# Antibody Fv design against bacterial ribonuclease VapC

Target, ribonuclease VapC: MIVLDTHAWVWWATSSPRLSKNAAKAIHAARGVYVSAISCWEVAMLVAKGRLIFDRDVERWLELALKLPGIELVPLSLRIAVRSASLEEGFLGDPADCIIVATALEYGWVIVSKDQRIRSYPHVRAIW

Starting Fv, numbered sequentially along each chain: VH: QITLKESGPTLVKPTQTLTLTCSFSGFSLSDKRVSAGWIRQPPGKALEWLALIAGNDYKYHTTSLKTRLTISKDTSKNQVVLTMTNMDPVDTATYYCARGDFELSLTPKGMDIWGQGTTVTVSS VL: ELVLTQPPSVSAAPGQKVTISCSGSSSDLSILPVSWYQQLPGTAPKLLIYDDSKRASGIPDRFSGSKSGTSATLGITGLQTGDEADYYCGTFDDKSEQYVFGGGTELTVL

A model of the two together, with the target as the first chain:
């Protein structure tokens, strides 16, 4: 079971060469591939700020990206929200990263992420 | 061939408002995939980014000058305009406009096309 | 806010190789795409490298870019006197919502 960070999810959904070969292997091999609801918010924000451009409305794009084979949406639960505010040992990620890390910790999942802050955090397992 | 040309005053007095125009040739600013922006370079100093307008008209400004800067786009004239209020001698610089090109992923390309620059002197 | 640090100057003989570093003040640089610009004396900057390692159109393959962790590197092989210029790294810092340039590196070909 794995959870994708926002960048990894967008690169997977767009078949981007920026997704590492090791990350692509992990996604192909996983029995469950999860995406946090916070990643939907991040994508929408990047589109609103002109940093991402799709050939369709962002809500429609997100619907299709969530229907990719093996992809499952994880809602932001009360437990995950509270846990994200109390991550140990000074995790330096932004709020969205905190939620994705908390999601991984709650379920014991591995995170697929290029982000060095996530990859160096000792309490979570990361693949890149 | 795509070219950018800066135009505006080369001499302004302290406290005046500077207005610079960047005119695009060979490319349409109605293309949502690209952004346009302004960079300055004081004599003998490093490049300083000022402002950016994205393809969807979202705007970014350098934090230190945010209250002095306005950036806008007129797609009918194929122009990007920078306004900078309350000019001071330290704002003397060469001002460049530049274009960025977005990939579909989370990364803007760098500034792939630059104007030749226009030198603005701020003195009494 | 992200700061990009470059050496103030580098030099090498014609035909040699030189590298120019660009170090980020935070780990954000590991996920932010880095671009490199060349500014010949008295001219506007020109894009050399984007997305860490991709050459801009018309840039010869003796210019290369790479990134490891929080440090990006521009490599120039087969140095020519025409390569004497200032070189800047740059990236868009998502957290501060600003484009950031490094302080620039003056390359001298001796």
């Amino acid at each position: 079971m794995i959870v994708l960070d926002t960048h990894a999810w967008v690169w997977w959904a767009t078949s981007s060469p920026r997704l590492s070969k090791n990350a692509a292997k992990a996604i192909h091999a996983a029995r469950g591939v999860y995406v946090s609801a916070i990643s939907c918010w991040e994508v929408a924000m990047l589109v609103a700020k002109g940093r991402l451009i799709f050939d369709r409305d962002v809500e429609r794009w997100l619907e299709l990206a969530l229907k990719l084979p093996g992809i499952e949406l994880v809602p932001l639960s009360l437990r995950i929200a509270v846990r994200s505010a109390s991550l140990e040992e000074g995790f330096l990620g932004d709020p969205a990263d905190c939620i994705i890390v908390a999601t991984a910790l709650e379920y014991g999942w591995v995170i697929v992420s290029k982000d060095q802050r996530i990859r160096s955090y000792p309490h979570v397992r990361a693949i890149w | 061939q795509i070219t950018l040309k800066e135009s505006g005053p080369t001499l302004v007095k302290p406290t005046q408002t500077l207005t610079l125009t960047c005119s695009f040739s060979g490319f349409s600013l109605s293309d949502k995939r690209v952004s346009a922006g302004w960079i300055r370079q004081p004599p003998g100093k490093a490049l300083e980014w000022l402002a950016l307008i994205a393809g969807n008209d979202y705007k970014y400004h350098t934090t230190s000058l945010k209250t002095r800067l306005t950036i806008s786009k007129d797609t009918s004239k194929n122009q990007v305009v920078l306004t900078m209020t309350n000019m001071d001698p330290v704002d003397t610089a060469t001002y460049y406009c530049a274009r960025g090109d977005f990939e579909l992923s989370l990364t803007p390309k760098g500034m792939d096309i630059w104007g030749q620059g226009t030198t603005v002197t701020v003195s009494s | 806010e992200l700061v990009l640090t470059q050496p103030p100057s580098v030099s090498a003989a014609p035909g040699q190789k030189v590298t120019i570093s660009c170090s980020g003040s935070s780990s954000d640089l590991s996920i932010l795409p880095v671009s490199w610009y060349q500014q010949l004396p008295g001219t506007a900057p020109k894009l050399l490298i984007y997305d860490d390692s991709k050459r801009a159109s018309g840039i010869p393959d003796r210019f290369s870019g790479s990134k490891s962790g929080t440090s990006a590197t521009l490599g120039i092989t087969g140095l020519q006197t025409g390569d004497e210029a200032d070189y800047y790294c740059g990236t868009f810092d998502d957290k501060s919502e600003q484009y950031v340039f490094g302080g620039g590196t003056e390359l001298t070909v001796l």

All structures and binding outcomes here are computed predictions, with no measurements behind them.

## Isoleucine in place of VH Leu104, phenylalanine in place of VL Glu97

With VH Ile104 and VL Phe97, predicted binding falls far below that of the starting design. VH Leu104 only grazes target Leu52, Ile53 and Phe54, whereas VL Glu97, in CDR-L3, lies against target Lys49 and forms a salt bridge with it. Phenylalanine cannot supply that charge, a plausible cost, but the candidate has no reliable pose and neither edit is isolated.

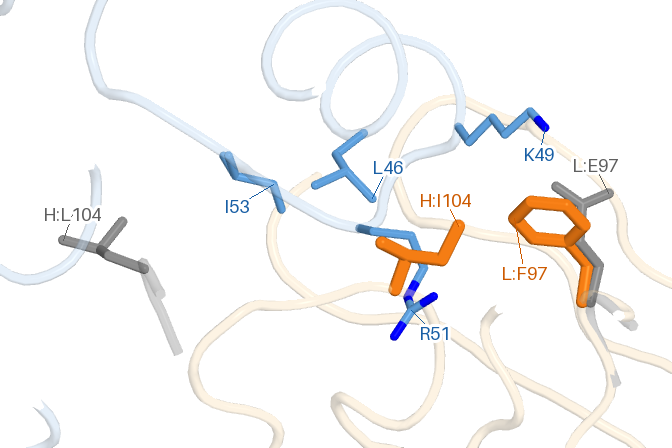
VH Ile104 and VL Phe97 laid onto the earlier pose near target Leu46, Lys49, Arg51 and Ile53, with old side chains gray, new ones orange and target residues blue. Each close-up shows one of several predicted models, with close polar atoms joined by dashes; the text goes by what most predictions agree on, which may be fewer bonds.

## Glutamate in place of VL Ser27

Judged against the running best, still the starting design, the VL Glu27 candidate's modelled hold is neither firmer nor looser. In CDR-L1, serine hardly reaches target Gln116 and Arg117. The longer glutamate rests against Arg117 without forming a salt bridge, and the edit is not kept.

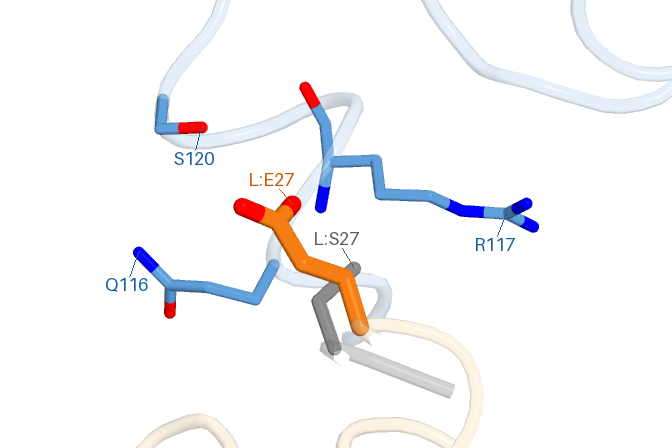
Glutamate in place of VL Ser27, beside target Gln116, Arg117 and Ser120.

## Valine in place of VH Glu103, serine in place of VL Asp28

In a word, the prediction for VH Val103 with VL Ser28 is better, and this becomes the running best. In CDR-H3, glutamate only brushes target Arg18, while valine settles against the hydrophobic target residues Leu52 and Ile53. VL Ser28 gives up aspartate's salt bridge to target Arg117.

Nearby contacts shift too. The backbones of VH Phe102 and Leu104 gain hydrogen bonds to target Arg51, VH Arg33 meets target Ile53, and VH Ala54 leaves target Gly50. A better seated CDR-H3 may outweigh the lost charge pair, though the edits cannot be credited separately.

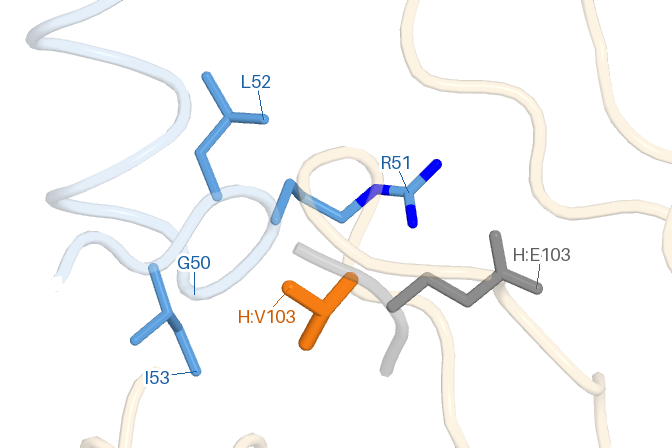
Valine in place of VH Glu103, with the old binder laid onto the new pose, near target Gly50, Arg51, Leu52 and Ile53.

## Phenylalanine in place of VH Tyr60

Relative to the running best, VH Phe60 is predicted to bind worse. The CDR-H2 tyrosine hydrogen bonds to the backbone of target Lys49, while phenylalanine only skims target Lys49 and Arg51. Since the edit removes just the hydroxyl, that bond is the likely reason to keep tyrosine.

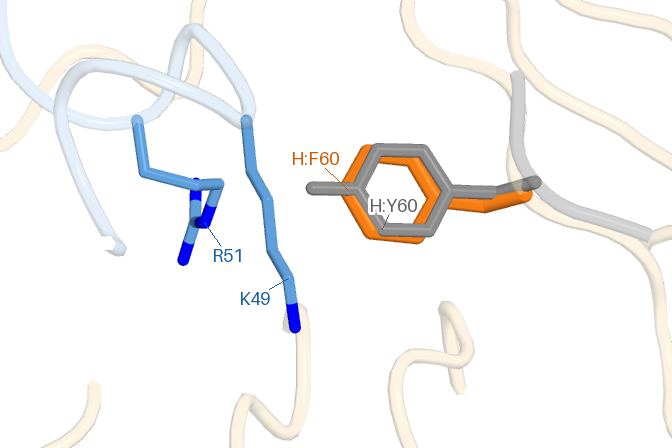
Phenylalanine in place of VH Tyr60, beside target Lys49 and Arg51.

## Glutamate in place of VL Ser27, alongside VL Ser28

As for VL Glu27 on this background, the binder ends up with better predicted binding, and the edit is carried forward. Serine makes only glancing contact with target Asp115, Gln116 and Arg117. Glutamate lies along Gln116 and Arg117 and hydrogen bonds to target Ser120.

The same edit is neutral in the starting design. Removing the neighbouring charge of VL Asp28, or shifting the pose, may be what lets it engage this target helix.

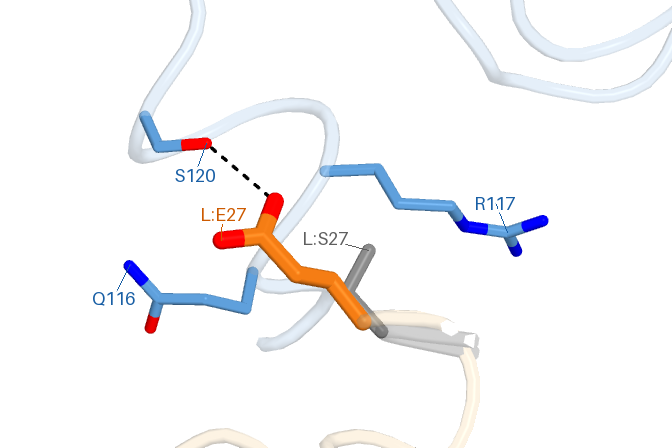
Glutamate in place of VL Ser27, with target Gln116, Arg117 and Ser120.

## Tryptophan in place of VH Val103

Given VH Trp103, binding is expected to be greatly diminished, so valine stays. Valine sits against target Leu52 and Ile53, whereas tryptophan contacts Arg51 and Ile53. VH Leu104 moves from target Arg51 to His7, and VH Ser105 loses its hydrogen bond to the target Ile53 backbone. The bulky indole appears to displace the loop around it.

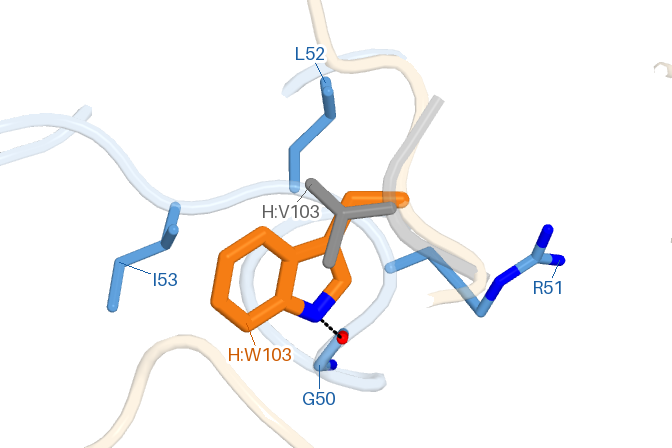
Tryptophan in place of VH Val103, near target Gly50, Arg51, Leu52 and Ile53.

## Tryptophan in place of VL Phe92

With VL Trp92, predicted binding is reduced, and phenylalanine is retained. Either ring at this CDR-L3 position rests on target Arg51, so the contacts do not explain the loss.

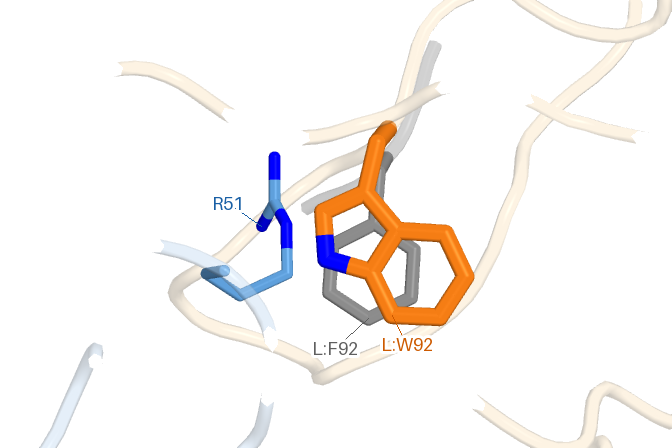
Tryptophan in place of VL Phe92, beside target Arg51.

## Tyrosine in place of VH Leu106

Judged against the running best, the VH Tyr106 candidate's modelled hold is firmer, and the edit is kept. In the current pose leucine merely grazes target Arg18. Tyrosine touches target Ile53 just as lightly, and VH Arg33 loses its packing on that residue. These contacts offer no clear reason for the gain.

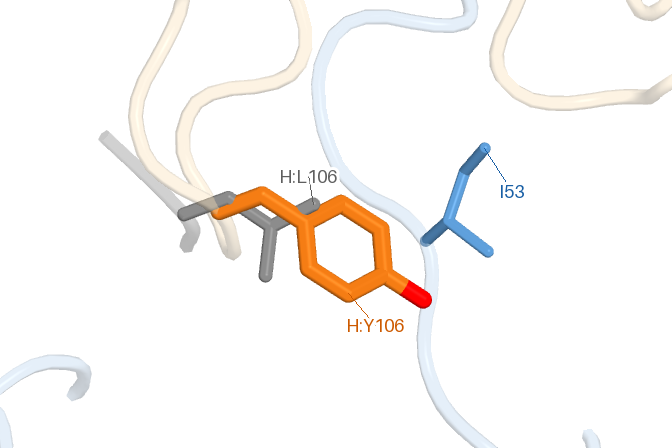
Tyrosine in place of VH Leu106, near target Ile53.

## Leucine in place of VH Phe102, valine in place of VH Leu104, glycine in place of VL Ser26

In short, the prediction for these three edits is far worse, and none is kept. VH Leu102 lies against target Arg51 but lacks the backbone hydrogen bond made with phenylalanine there. VH Val104 retains its own bond to Arg51 and adds contact with target Leu52, while VL Gly26 loses a faint touch on target Arg117.

Elsewhere, VH Val103 leaves target Leu52, VH Ser105 loses its bond to target Ile53, and VL Glu27 leaves target Gln116. Smaller side chains and a flexible glycine may support the loops less well, but no single edit can be blamed.

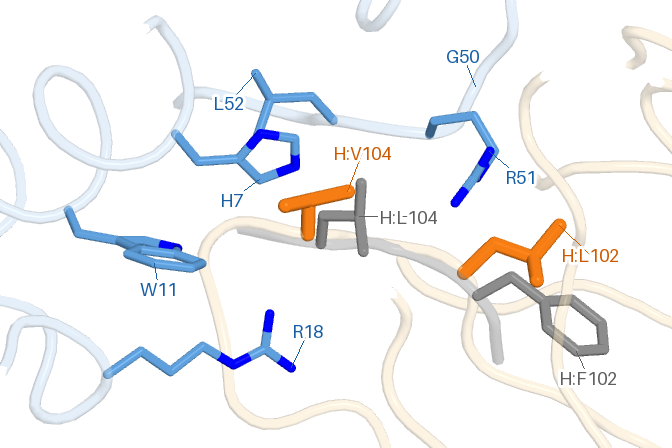
Valine in place of VH Leu104 and leucine in place of VH Phe102, near target His7, Trp11, Arg18, Arg51 and Leu52.

## Glutamine in place of VL Glu27, tryptophan in place of VL Asp94

Relative to the running best, VL Gln27 with VL Trp94 is predicted to bind far worse, and both are dropped. VL Glu27 engages target Gln116, Arg117 and Ser120, and VL Asp94 in CDR-L3 forms a salt bridge with target Arg51. The candidate's pose is too uncertain to assign new contacts. Removing acids that face arginines is a plausible cause, as is tryptophan's bulk.

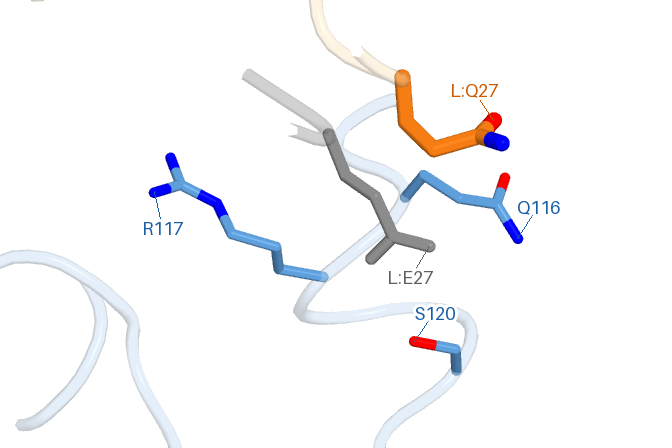
Glutamine in place of VL Glu27, with target Gln116, Arg117 and Ser120.

## Serine in place of VH Arg33, glycine in place of VH Pro108, arginine in place of VL Asp51

As for this combination, the binder ends up with much weaker computed binding, and the running best stands. VH Ser33 in CDR-H1 grazes target Ile53 as arginine does, and VH Gly108 loses proline's slight contact with target Arg18. In CDR-L2, VL Arg51 replaces a salt bridge to target Arg18 with a like charge, the most obvious suspect, though it is not tested alone.

CDR-H3 also rearranges: VH Leu104 trades target Arg51 for His7 and Leu46, and VH Ser105 bonds to target Trp11 instead of Ile53.

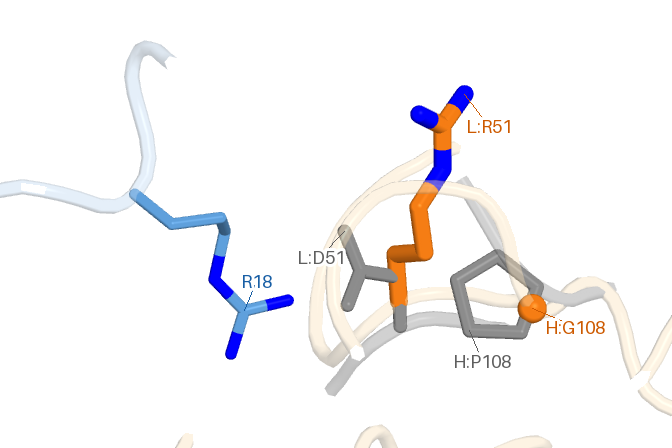
Arginine in place of VL Asp51 and glycine in place of VH Pro108, around target Arg18.

## Aspartate in place of VH Val103 and VH Pro108, alanine in place of VL Pro33

Given these three edits, binding is expected to improve, and all enter the running best. Where proline hardly reaches target Arg18, VH Asp108 forms salt bridges with target Arg18 and Arg51. VH Asp103 stays against target Ile53 but leaves Leu52, and VL Ala33, like proline, only brushes target Arg18.

VH Phe102 now packs against target Arg51, and VH Leu104 gains contact with target Leu46 and a backbone hydrogen bond to target Trp11. VH Ser105 loses its bond to target Ile53, and VL Ser28 its packing on target Arg117. Charge pairing is a likely contributor, but the gain belongs to the set.

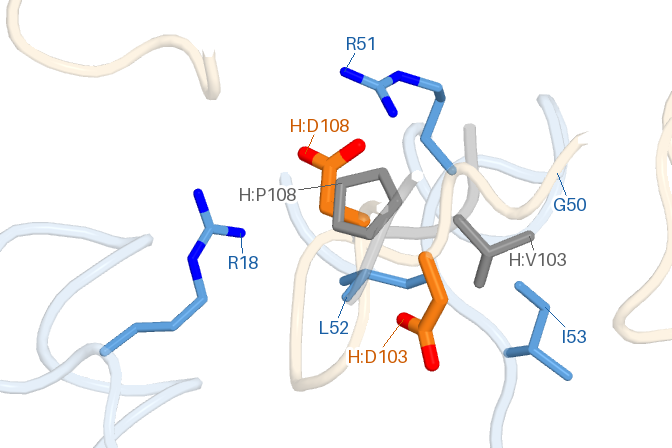
Aspartate in place of VH Val103 and VH Pro108, near target Arg18, Arg51, Leu52 and Ile53.

## Glycine in place of VH Phe102, threonine in place of VH Ser105, alanine in place of VL Asp52

With these edits, predicted binding drops sharply, and none is retained. VH Gly102 loses both packing and a backbone hydrogen bond to target Arg51, VH Thr105 loses serine's backbone bond to target Ser16, and VL Ala52 cannot pair with target Lys114 as aspartate does. VH Leu104 also gives up its hold on target Trp11, Arg18 and Leu46. New packing, of VH Tyr60 on target Arg51 and VH Tyr106 on target His7 and Val10, apparently cannot offset such widespread losses.

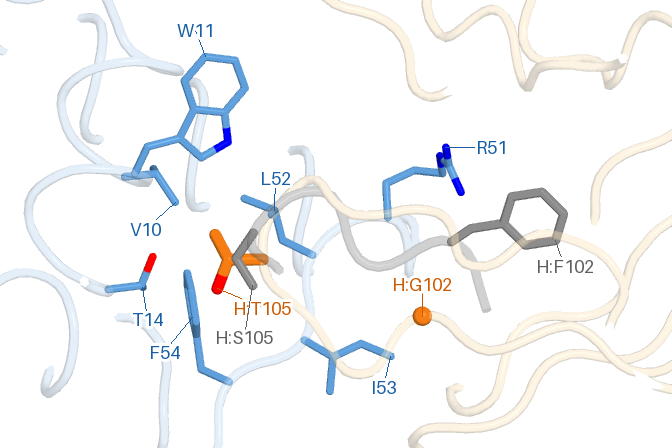
Threonine in place of VH Ser105 and glycine in place of VH Phe102, near target Val10, Trp11, Thr14, Arg51 and Ile53.

## Phenylalanine in place of VH Asn56, glutamine in place of VH Tyr58, serine in place of VH Tyr106

Judged against the running best, this candidate's modelled hold is far looser, and it is set aside. In CDR-H2, VH Asn56 hydrogen bonds to the backbone of target Val47 and Ala48, and VH Tyr58 lies against target Lys49. VH Tyr106 by now rests on target Ser16 and Pro17. A phenyl ring cannot make asparagine's bonds, and the other edits remove aromatic surface, but without a dependable pose these explanations remain tentative.

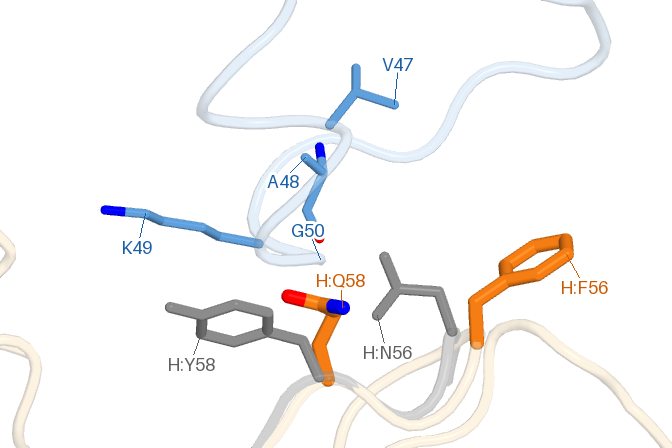
Phenylalanine in place of VH Asn56 and glutamine in place of VH Tyr58, laid onto the earlier pose near target Val47, Ala48, Lys49 and Gly50.

## Glutamine in place of VH Arg33

In a word, the prediction for VH Gln33 is neutral, so arginine stays. Glutamine packs against target Ile53, which arginine only skims, but VH Phe102 loses its packing on target Arg51. The changes may cancel.

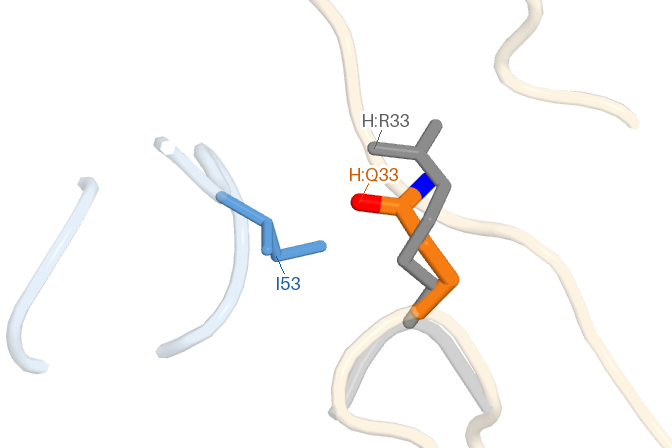
Glutamine in place of VH Arg33, beside target Ile53.

## The final design and what the predictions favor

The overall best carries VH Asp103, Tyr106 and Asp108 with VL Glu27, Ser28 and Ala33. It is predicted to bind far better than the starting design, with a confidently modelled interface.

Final Fv: VH: QITLKESGPTLVKPTQTLTLTCSFSGFSLSDKRVSAGWIRQPPGKALEWLALIAGNDYKYHTTSLKTRLTISKDTSKNQVVLTMTNMDPVDTATYYCARGDFDLSYTDKGMDIWGQGTTVTVSS VL: ELVLTQPPSVSAAPGQKVTISCSGSSESLSILAVSWYQQLPGTAPKLLIYDDSKRASGIPDRFSGSKSGTSATLGITGLQTGDEADYYCGTFDDKSEQYVFGGGTELTVL

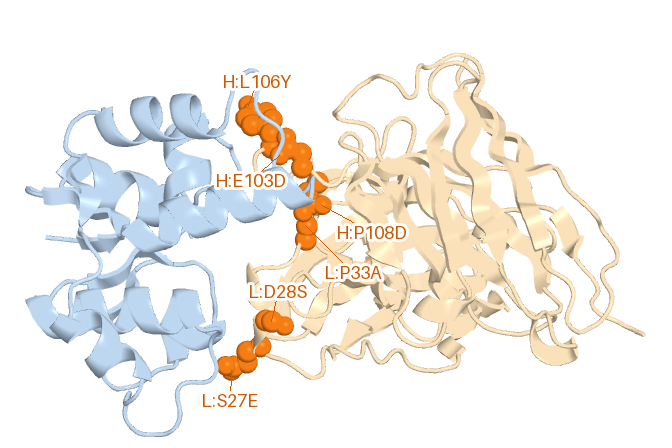
The final complex, with the target pale blue, the binder pale orange and side chains that differ from the start as orange spheres.

The predictions favor acidic side chains facing VapC's basic ones: VH Asp108 at target Arg18 and Arg51, VL Asp51 at target Arg18, VL Asp94 at target Arg51, VL Glu97 at target Lys49 and VL Asp52 at target Lys114. Every candidate that removes one of these acids fares far worse, though always with other edits present. VL Glu27 helps along target Gln116 to Ser120, depending on background.

They also favor a CDR-H3 seated closely enough for backbone hydrogen bonds, with VH Phe102 on target Arg51, VH Leu104 among target Leu46, Arg51 and Leu52, and VH Tyr106 on target Ser16 and Pro17. In CDR-H2, VH Asn56 and Tyr60 supply polar groups to the target backbone from Val47 to Lys49. The unedited VL Ile31 adds hydrophobic packing near target His7 and Trp11.

The predictions argue against tryptophan at VH 103 or VL 92 and against removing the VH Tyr60 hydroxyl. With less certainty, they also disfavor shrinking VH Phe102 or placing a positive charge opposite target Arg18.